Antibody substitutions against a methylphosphotriester-DNA alkyltransferase

This site on the methylphosphotriester-DNA alkyltransferase from Bacillales poses a mixed chemical problem. Its helices and a connecting loop set aromatic rings and prolines beside polar groups and an arginine, so an antibody must cover greasy surface without stranding a charge or hydrogen-bonding group.

Target sequence: MNVEFFQSIQEVEAAGYRACKRCQPEIECSPQTQLIQQVTSFIINAYKQKVTLQDMADHVGISPFYLERLFKQVKAETPRAYLEKIRIDKAAHLLKHTDYTSLEICYEAGFQSPSNFYKVFRRLKNCSPTEYRNL

Starting antibody Fv: VH: EVQLQQSGPELVKPGASVKISCKTSGYTFTNYSIYWVKQSLGKSLEWIGGNILLLGDTTYKQFFKGKATLTVDKSSSTAYMELRSLTSEDSAVYYCARELRIGLHAMAFWGQGTSVTVSS VL: DIVMTQSQKFMSTSVGDRVSVTCKSSQNIYRYLAWYQQKPGQSPKALIYSASTRFSGVPDHFTGSGSGTDFTLTISNVQSADLAEYFCQQYYRAVQTFGGGTKLEIK

Here is the predicted structure of the unmutated complex.
Amino acid sequence: MNVEFFQSIQEVEAAGYRACKRCQPEIECSPQTQLIQQVTSFIINAYKQKVTLQDMADHVGISPFYLERLFKQVKAETPRAYLEKIRIDKAAHLLKHTDYTSLEICYEAGFQSPSNFYKVFRRLKNCSPTEYRNL
Amino acid sequence: EVQLQQSGPELVKPGASVKISCKTSGYTFTNYSIYWVKQSLGKSLEWIGGNILLLGDTTYKQFFKGKATLTVDKSSSTAYMELRSLTSEDSAVYYCARELRIGLHAMAFWGQGTSVTVSS
Amino acid sequence: DIVMTQSQKFMSTSVGDRVSVTCKSSQNIYRYLAWYQQKPGQSPKALIYSASTRFSGVPDHFTGSGSGTDFTLTISNVQSADLAEYFCQQYYRAVQTFGGGTKLEIK
Repeated sequence: MNVEFFQSIQEVEAAGYRACKRCQPEIECSPQTQLIQQVTSFIINAYKQKVTLQDMADHVGISPFYLERLFKQVKAETPRAYLEKIRIDKAAHLLKHTDYTSLEICYEAGFQSPSNFYKVFRRLKNCSPTEYRNL
Repeated sequence: EVQLQQSGPELVKPGASVKISCKTSGYTFTNYSIYWVKQSLGKSLEWIGGNILLLGDTTYKQFFKGKATLTVDKSSSTAYMELRSLTSEDSAVYYCARELRIGLHAMAFWGQGTSVTVSS
Repeated sequence: DIVMTQSQKFMSTSVGDRVSVTCKSSQNIYRYLAWYQQKPGQSPKALIYSASTRFSGVPDHFTGSGSGTDFTLTISNVQSADLAEYFCQQYYRAVQTFGGGTKLEIK
């Protein structure tokens, strides 16, 4: 189980904000790091909603092509791939801690389509949501 | 204060090359993109390309690939554009410009321009 | 490449008038559009970014509007100092492009 550090959205935001203010200048306060932290914080807060590359770029005031390239350089993945990981981590948490059906969890995690949810879940967790719950 | 100071006018013969400098000051050179713009007499602005320094990328408009080479010297905070195989169609004023802020590419700060005249 | 079209190459106006300079993109560029002013013999000067946001120090009689494919720079209460050429520019894609320019002439 990849238990994400999302005990609450407020705790994640506060931790990120405090780290930025007290970060070591050579790593966490770089322009690249600051921008990517703003994007990842936005994704963590908005994953349930329809979130596009445009929405992410607008949030931090940069162009979509720049965001795509910078995010890939810093995180070694696309912003969309990161969003999918956040959604699947939320789904995995709900599977272990609630009695919600897989369909309910699909929408609670922010997926728009059950077929896409099942495909992404199997790709990232190497099992179905039902299998994951019973592990 | 952000300043972009370009090298002086060039009068050159067809077939030669020229290298224009854009010396910057007043900011952290490696954080911001530098773009190059061509303007022939009485004509519109043409975007040539740019060094996206923070990403380590160089991007060119297709027409200028093979004509222009965009480089930087980080130690002197200077951007360069080399134009090769000059013809009369390359006679223009050339500008360097810096983006407004990291990732916002509107050209907020402009050099004074460098006139290049190609004559036989 | 995204084509930026300024359909009017020249516009004549009088001091005190309102004038609108138009710009159309060949595809949706959302609000990733800038406007520049160039006076004779000078470097371009940035006026507007993000379709409607004025650069610092730009007078408020310059107003940008539009999104998607259709954009307008409005100059209200035109002054003689507004004699210039105006260019739109998209920065939505990595390869950026300018409009053909609109020269504003004061009668």

All structures and outcomes here are computed predictions, not measurements. Numbering runs sequentially along each chain. Antibody residues are marked heavy-chain or light-chain, and the rest belong to the target.

1. Q: Heavy-chain His105 hydrogen-bonds to Ser63 and rests against Phe65 and Tyr66. What does H105F do?

A: By the model, the variant is less likely to bind, and it finds no reliable placement. Phenylalanine may fit poorly because it keeps the bulk without the side-chain hydrogen bond.

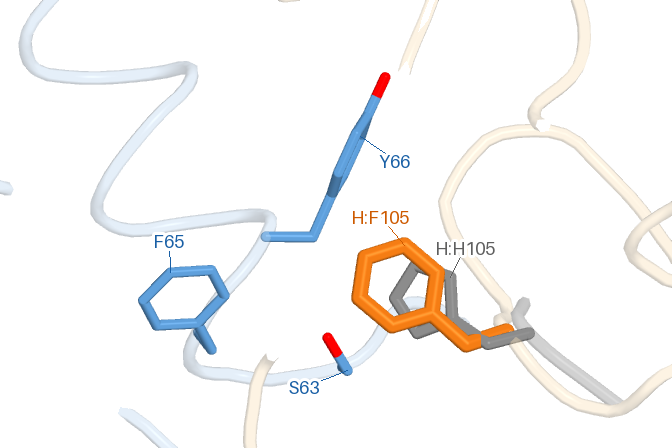
Heavy-chain H105F beside Ser63, Phe65 and Tyr66, with the old side chain gray, the new one orange and target residues blue. Each close-up shows one of several predicted models, with close polar atoms joined by dashes; the discussion ignores those that don't recur across predictions.

2. Q: Heavy-chain Gly103 bonds backbone to backbone with Ser63. Light-chain Tyr32 hydrogen-bonds to Gln54, Asp58 and the Ile62 backbone, and light-chain Tyr91 grazes Ser63 and Phe65. How does heavy-chain G103A fare with light-chain Y32I and Y91R?

A: Binding is far less likely in the model, with no dependable arrangement. Losing the tyrosine's hydrogen bonds may contribute, but no substitution is isolated.

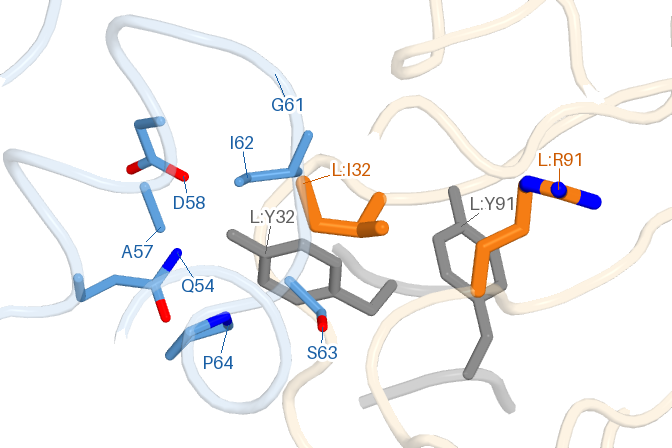
Light-chain Y32I and Y91R near Gln54, Asp58 and Ser63.

3. Q: Light-chain Ala94 sits against Phe65. What follows when A94G removes its methyl group?

A: The model finds binding about as likely, and the parent sequence stays. Glycine only brushes Phe65, while heavy-chain Ile52 now meets that ring, perhaps compensating.

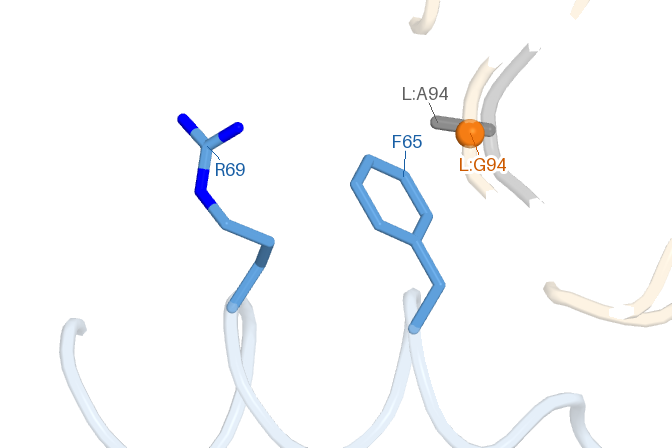
Light-chain A94G near Phe65 and Arg69.

4. Q: What if heavy-chain His105, which contacts Ser63, Phe65 and Tyr66, shrinks through H105S?

A: This variant is more likely to bind, by the model, and becomes the parent sequence. The serine touches Phe65 and has a backbone hydrogen bond with Ser63. Heavy-chain Leu54, Thr59 and Gly103 gain hydrogen bonds to Gln32, Arg69 and Ser63, respectively. A small side chain may let the loops settle better.

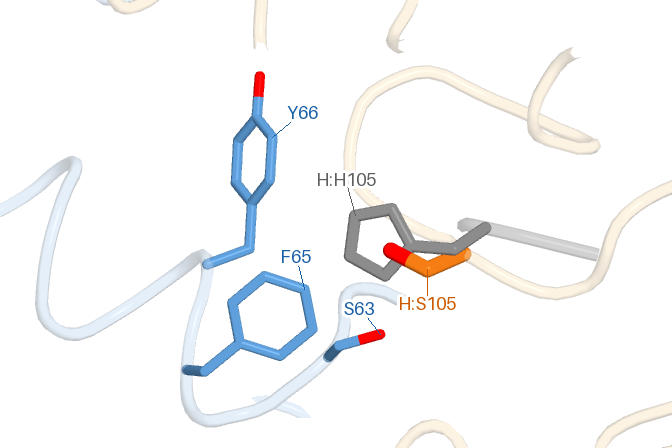
Heavy-chain H105S beside Ser63, Phe65 and Tyr66.

5. Q: Light-chain Tyr32 now hydrogen-bonds to Asp58 and lies against Ser63 and Pro64. What comes of Y32N?

A: The modelled likelihood of binding rises, and the substitution is kept. Asparagine retains the Pro64 contact and hydrogen-bonds to Gln54, which loses its bond to light-chain Tyr92. A compact amide seems to suit this polar edge.

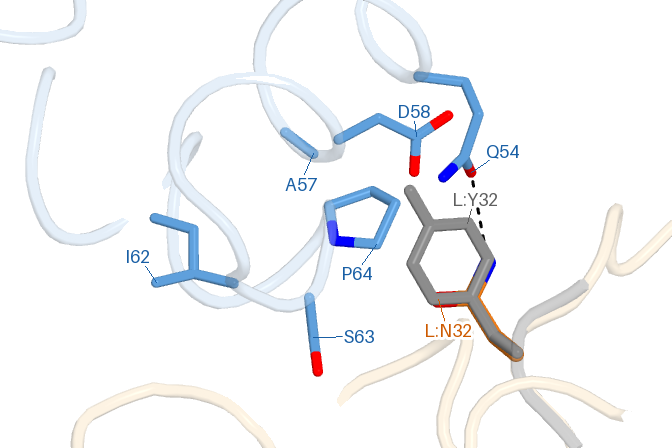
Light-chain Y32N among Gln54, Asp58 and Pro64.

6. Q: Heavy-chain Arg101 skims Gly61, light-chain Tyr30 leans on Gln54, and light-chain Tyr91 grazes Ser63 and Phe65. What about heavy-chain R101W with light-chain Y30D and Y91T?

A: The model makes this variant far less likely to bind and cannot place it confidently. Lost aromatic surface or altered charge could be responsible.

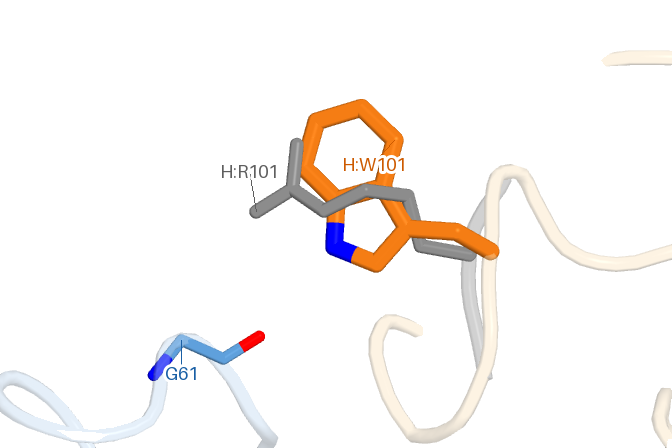
Heavy-chain R101W near Gly61, overlaid on the parent's pose.

7. Q: Heavy-chain Ser105 contacts Phe65, which heavy-chain Tyr35 and light-chain Gln96 just reach. How do heavy-chain Y35M and S105N fare with light-chain Q96G?

A: Together they leave binding far less likely, by the model. Asparagine hydrogen-bonds to Ser63, but heavy-chain Gly103 loses a bond there, and the other two new residues make no lasting contact. Thinner cover around Phe65 may contribute.

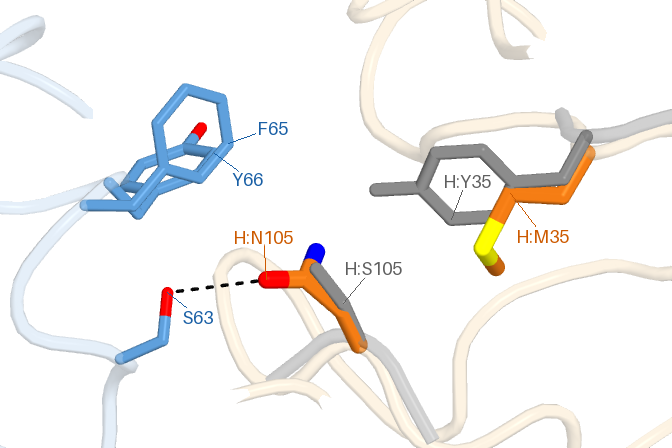
Heavy-chain S105N and Y35M near Ser63, Phe65 and Tyr66.

8. Q: Heavy-chain Ile52 rests on Tyr66, heavy-chain Arg101 skims Gly61, and heavy-chain Leu104 brushes Gly61 and Ser63. What results from I52N, R101L and L104H?

A: The variant is predicted to be far less likely to bind, and its position is uncertain. Making two greasy side chains polar may be costly, though the arginine's loss could also matter.

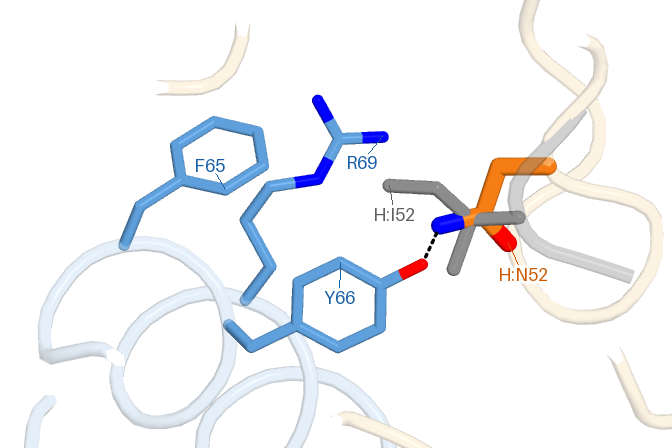
Heavy-chain I52N beside Phe65, Tyr66 and Arg69.

9. Q: Light-chain Gln96 lies at the fringe of Phe65. What is the effect of Q96L?

A: Binding becomes less likely, according to the model. Leucine and heavy-chain Tyr35 and Ile52 close around Phe65, but heavy-chain hydrogen bonds to Gln32, Arg69 and Gln73 disappear. The added packing apparently shifts the antibody at their expense.

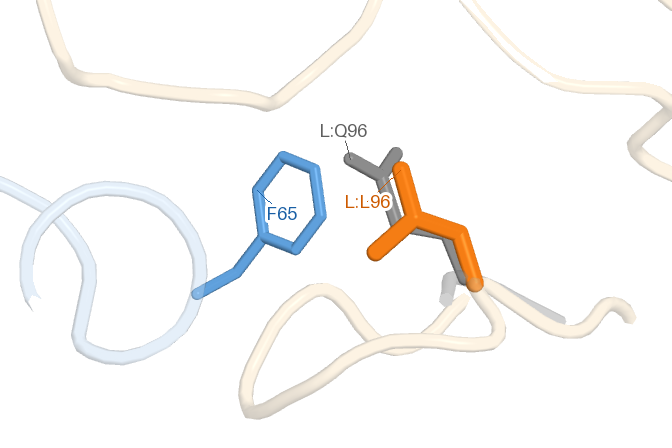
Light-chain Q96L beside Phe65, with the parent overlaid on the variant's pose.

10. Q: Light-chain Ala94 touches Phe65. What happens when A94V enlarges it?

A: By the model, this antibody is less likely to bind. Valine reaches both Phe65 and Arg69, so the contacts alone do not explain the decline. Crowding is one possibility.

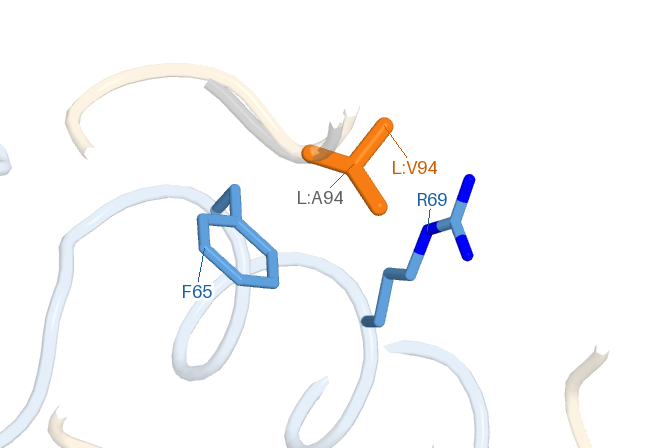
Light-chain A94V near Phe65 and Arg69.

11. Q: Heavy-chain Leu54 covers Pro31 and Gln32, with a backbone hydrogen bond to the latter. Light-chain Tyr30 meets Gln54, and light-chain Tyr91 skims Ser63 and Phe65. How does heavy-chain L54H fare with light-chain Y30R and Y91F?

A: The computed chance of binding falls sharply, and no trustworthy complex emerges. More polar replacements for two packing residues may be the cause.

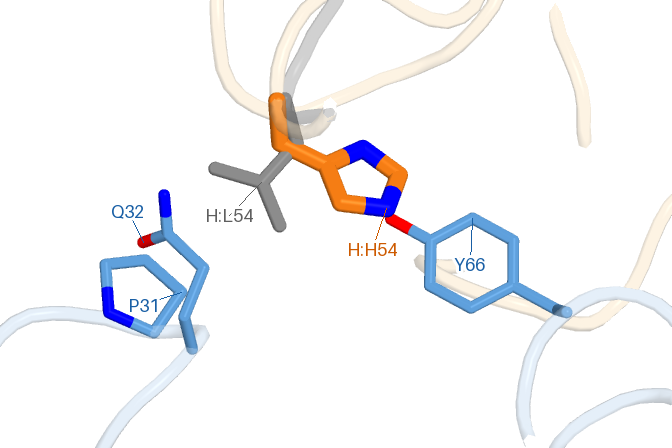
Heavy-chain L54H near Pro31, Gln32 and Tyr66, overlaid on the parent's pose.

12. Q: Heavy-chain Gly103 hydrogen-bonds to Ser63, heavy-chain Ser105 touches Phe65, and light-chain Tyr30 meets Gln54. What do heavy-chain G103L and S105N do alongside light-chain Y30F?

A: They make binding far less likely in the model. Leucine keeps a Ser63 backbone bond and reaches Ile62, Tyr66 and Leu70. Asparagine bonds to Ser63 and touches Tyr66, and phenylalanine stays on Gln54. However, neighboring heavy-chain contacts with Pro31 and Arg69 are lost, suggesting that added bulk displaces the adjacent loop.

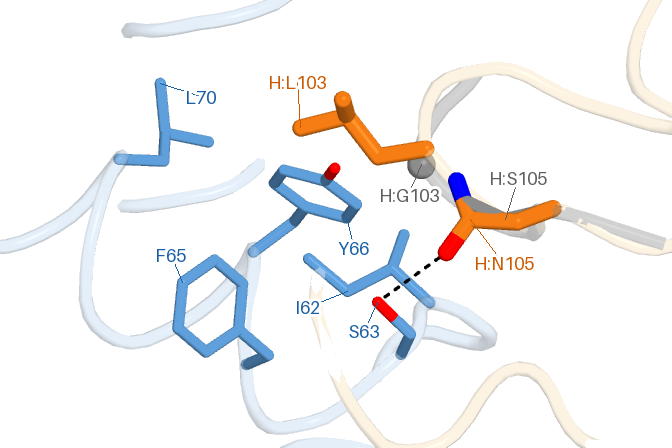
Heavy-chain G103L and S105N among Ile62, Ser63, Tyr66 and Leu70.

13. Q: Only glancing contacts link heavy-chain Asn31 to Pro31, heavy-chain Leu104 to Gly61 and Ser63, and light-chain Tyr91 to Ser63 and Phe65. What about heavy-chain N31I and L104E with light-chain Y91S?

A: The model rates the variant far less likely to bind. Serine keeps the faint contacts, isoleucine and glutamate hold none steadily, and some packing on Pro31 and Arg69 is lost. The original residues may support the loops' shapes.

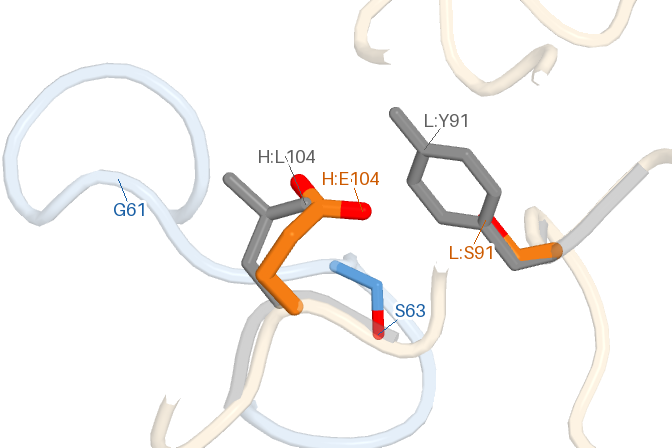
Light-chain Y91S and heavy-chain L104E near Gly61 and Ser63.

14. Q: Light-chain Asn32 hydrogen-bonds to Gln54 and touches Pro64. What does N32M do?

A: Binding is far less likely, by the model, with no settled placement. Methionine lacks the hydrogen-bond donor that asparagine and tyrosine share, which probably matters here.

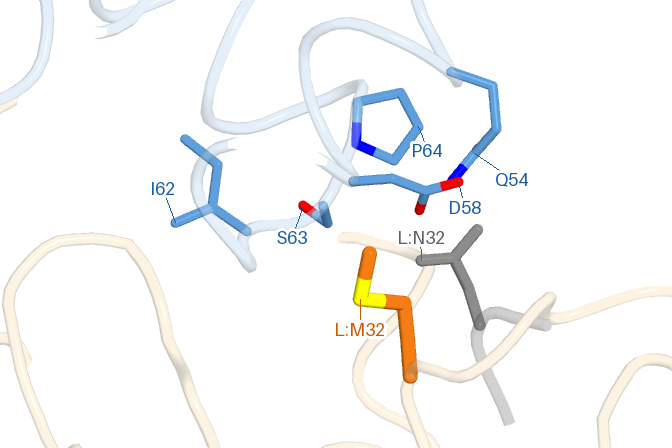
Light-chain N32M among Gln54, Asp58 and Pro64.

15. Q: Heavy-chain Asp57 forms a salt bridge with Arg69, while heavy-chain Asn31 and Arg101 graze Pro31 and Gly61, respectively. What follows from N31S, D57G and R101D?

A: The prediction is a variant far less likely to bind, without a reliable pose. Removing the salt bridge is a plausible cause, but so is the charge reversal.

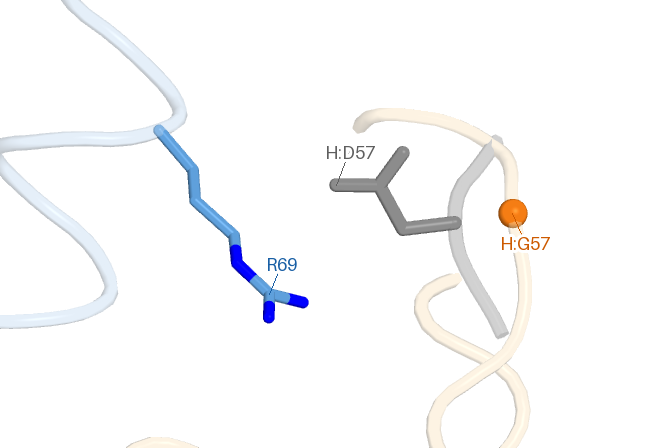
Heavy-chain D57G near Arg69, overlaid on the parent's pose.

16. Q: Heavy-chain Ile52 rests on Tyr66, heavy-chain Thr59 hydrogen-bonds to Arg69, and heavy-chain Leu104 brushes Gly61 and Ser63. How do I52L, T59E and L104F fare?

A: The model finds this variant more likely to bind, and all three are kept. Glutamate adds a second salt bridge to Arg69, phenylalanine lies against Ile62, and leucine only skims Phe65 and Arg69. Heavy-chain Arg101 and Ser105 gain hydrogen bonds with Gly61 and Ser63, respectively. Charge pairing and new packing may both help, but their shares are unknown.

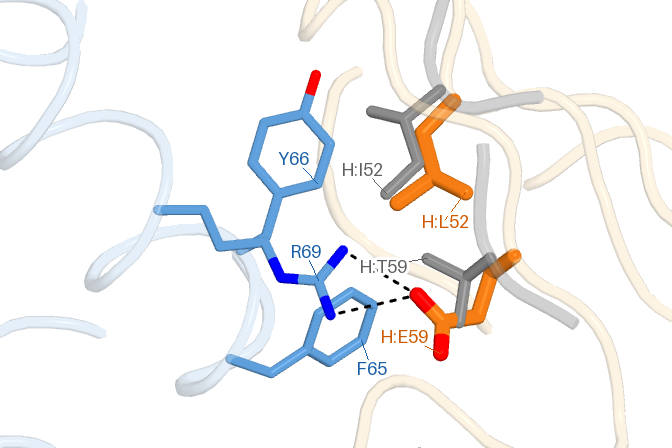
Heavy-chain I52L and T59E beside Phe65, Tyr66 and Arg69.

Variant 16 is the best overall, carrying heavy-chain I52L, T59E, L104F and H105S with light-chain Y32N. By the model, it is far more likely to bind than the starting antibody, with moderate confidence in its interface.

Final sequence: VH: EVQLQQSGPELVKPGASVKISCKTSGYTFTNYSIYWVKQSLGKSLEWIGGNLLLLGDTEYKQFFKGKATLTVDKSSSTAYMELRSLTSEDSAVYYCARELRIGFSAMAFWGQGTSVTVSS VL: DIVMTQSQKFMSTSVGDRVSVTCKSSQNIYRNLAWYQQKPGQSPKALIYSASTRFSGVPDHFTGSGSGTDFTLTISNVQSADLAEYFCQQYYRAVQTFGGGTKLEIK

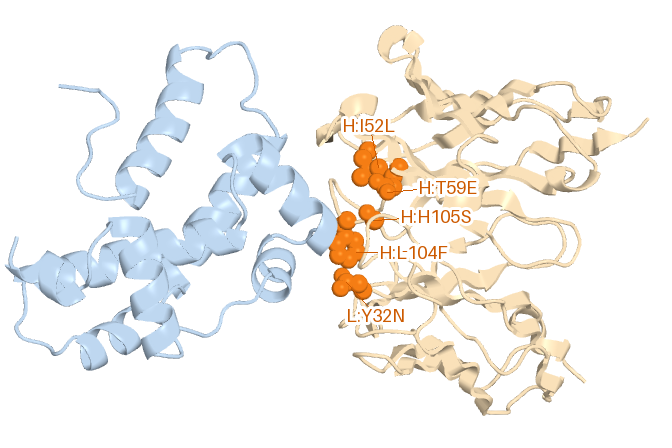
The final complex, with the target pale blue, the antibody pale orange and side chains that differ from the start as orange spheres.

For this target, the predictions favor acidic side chains at heavy-chain 57 and 59 facing Arg69, and leucines at heavy-chain 54 and 55 covering Pro31, Gln32, Tyr66 and Leu70. Around Ser63 they favor small residues, glycine at heavy-chain 103 and serine at 105, with a phenylalanine between them reaching Ile62. The preferred light chain offers Gln54 a short amide at position 32, lays tyrosines 30 and 92 against Gln54 and Pro64, and stays small at 94 beside Phe65. Single substitutions argue against phenylalanine at heavy-chain 105, and against methionine at 32, valine at 94 or leucine at 96 in the light chain. More broadly, the predictions disfavor extra packing gained at the cost of existing hydrogen bonds.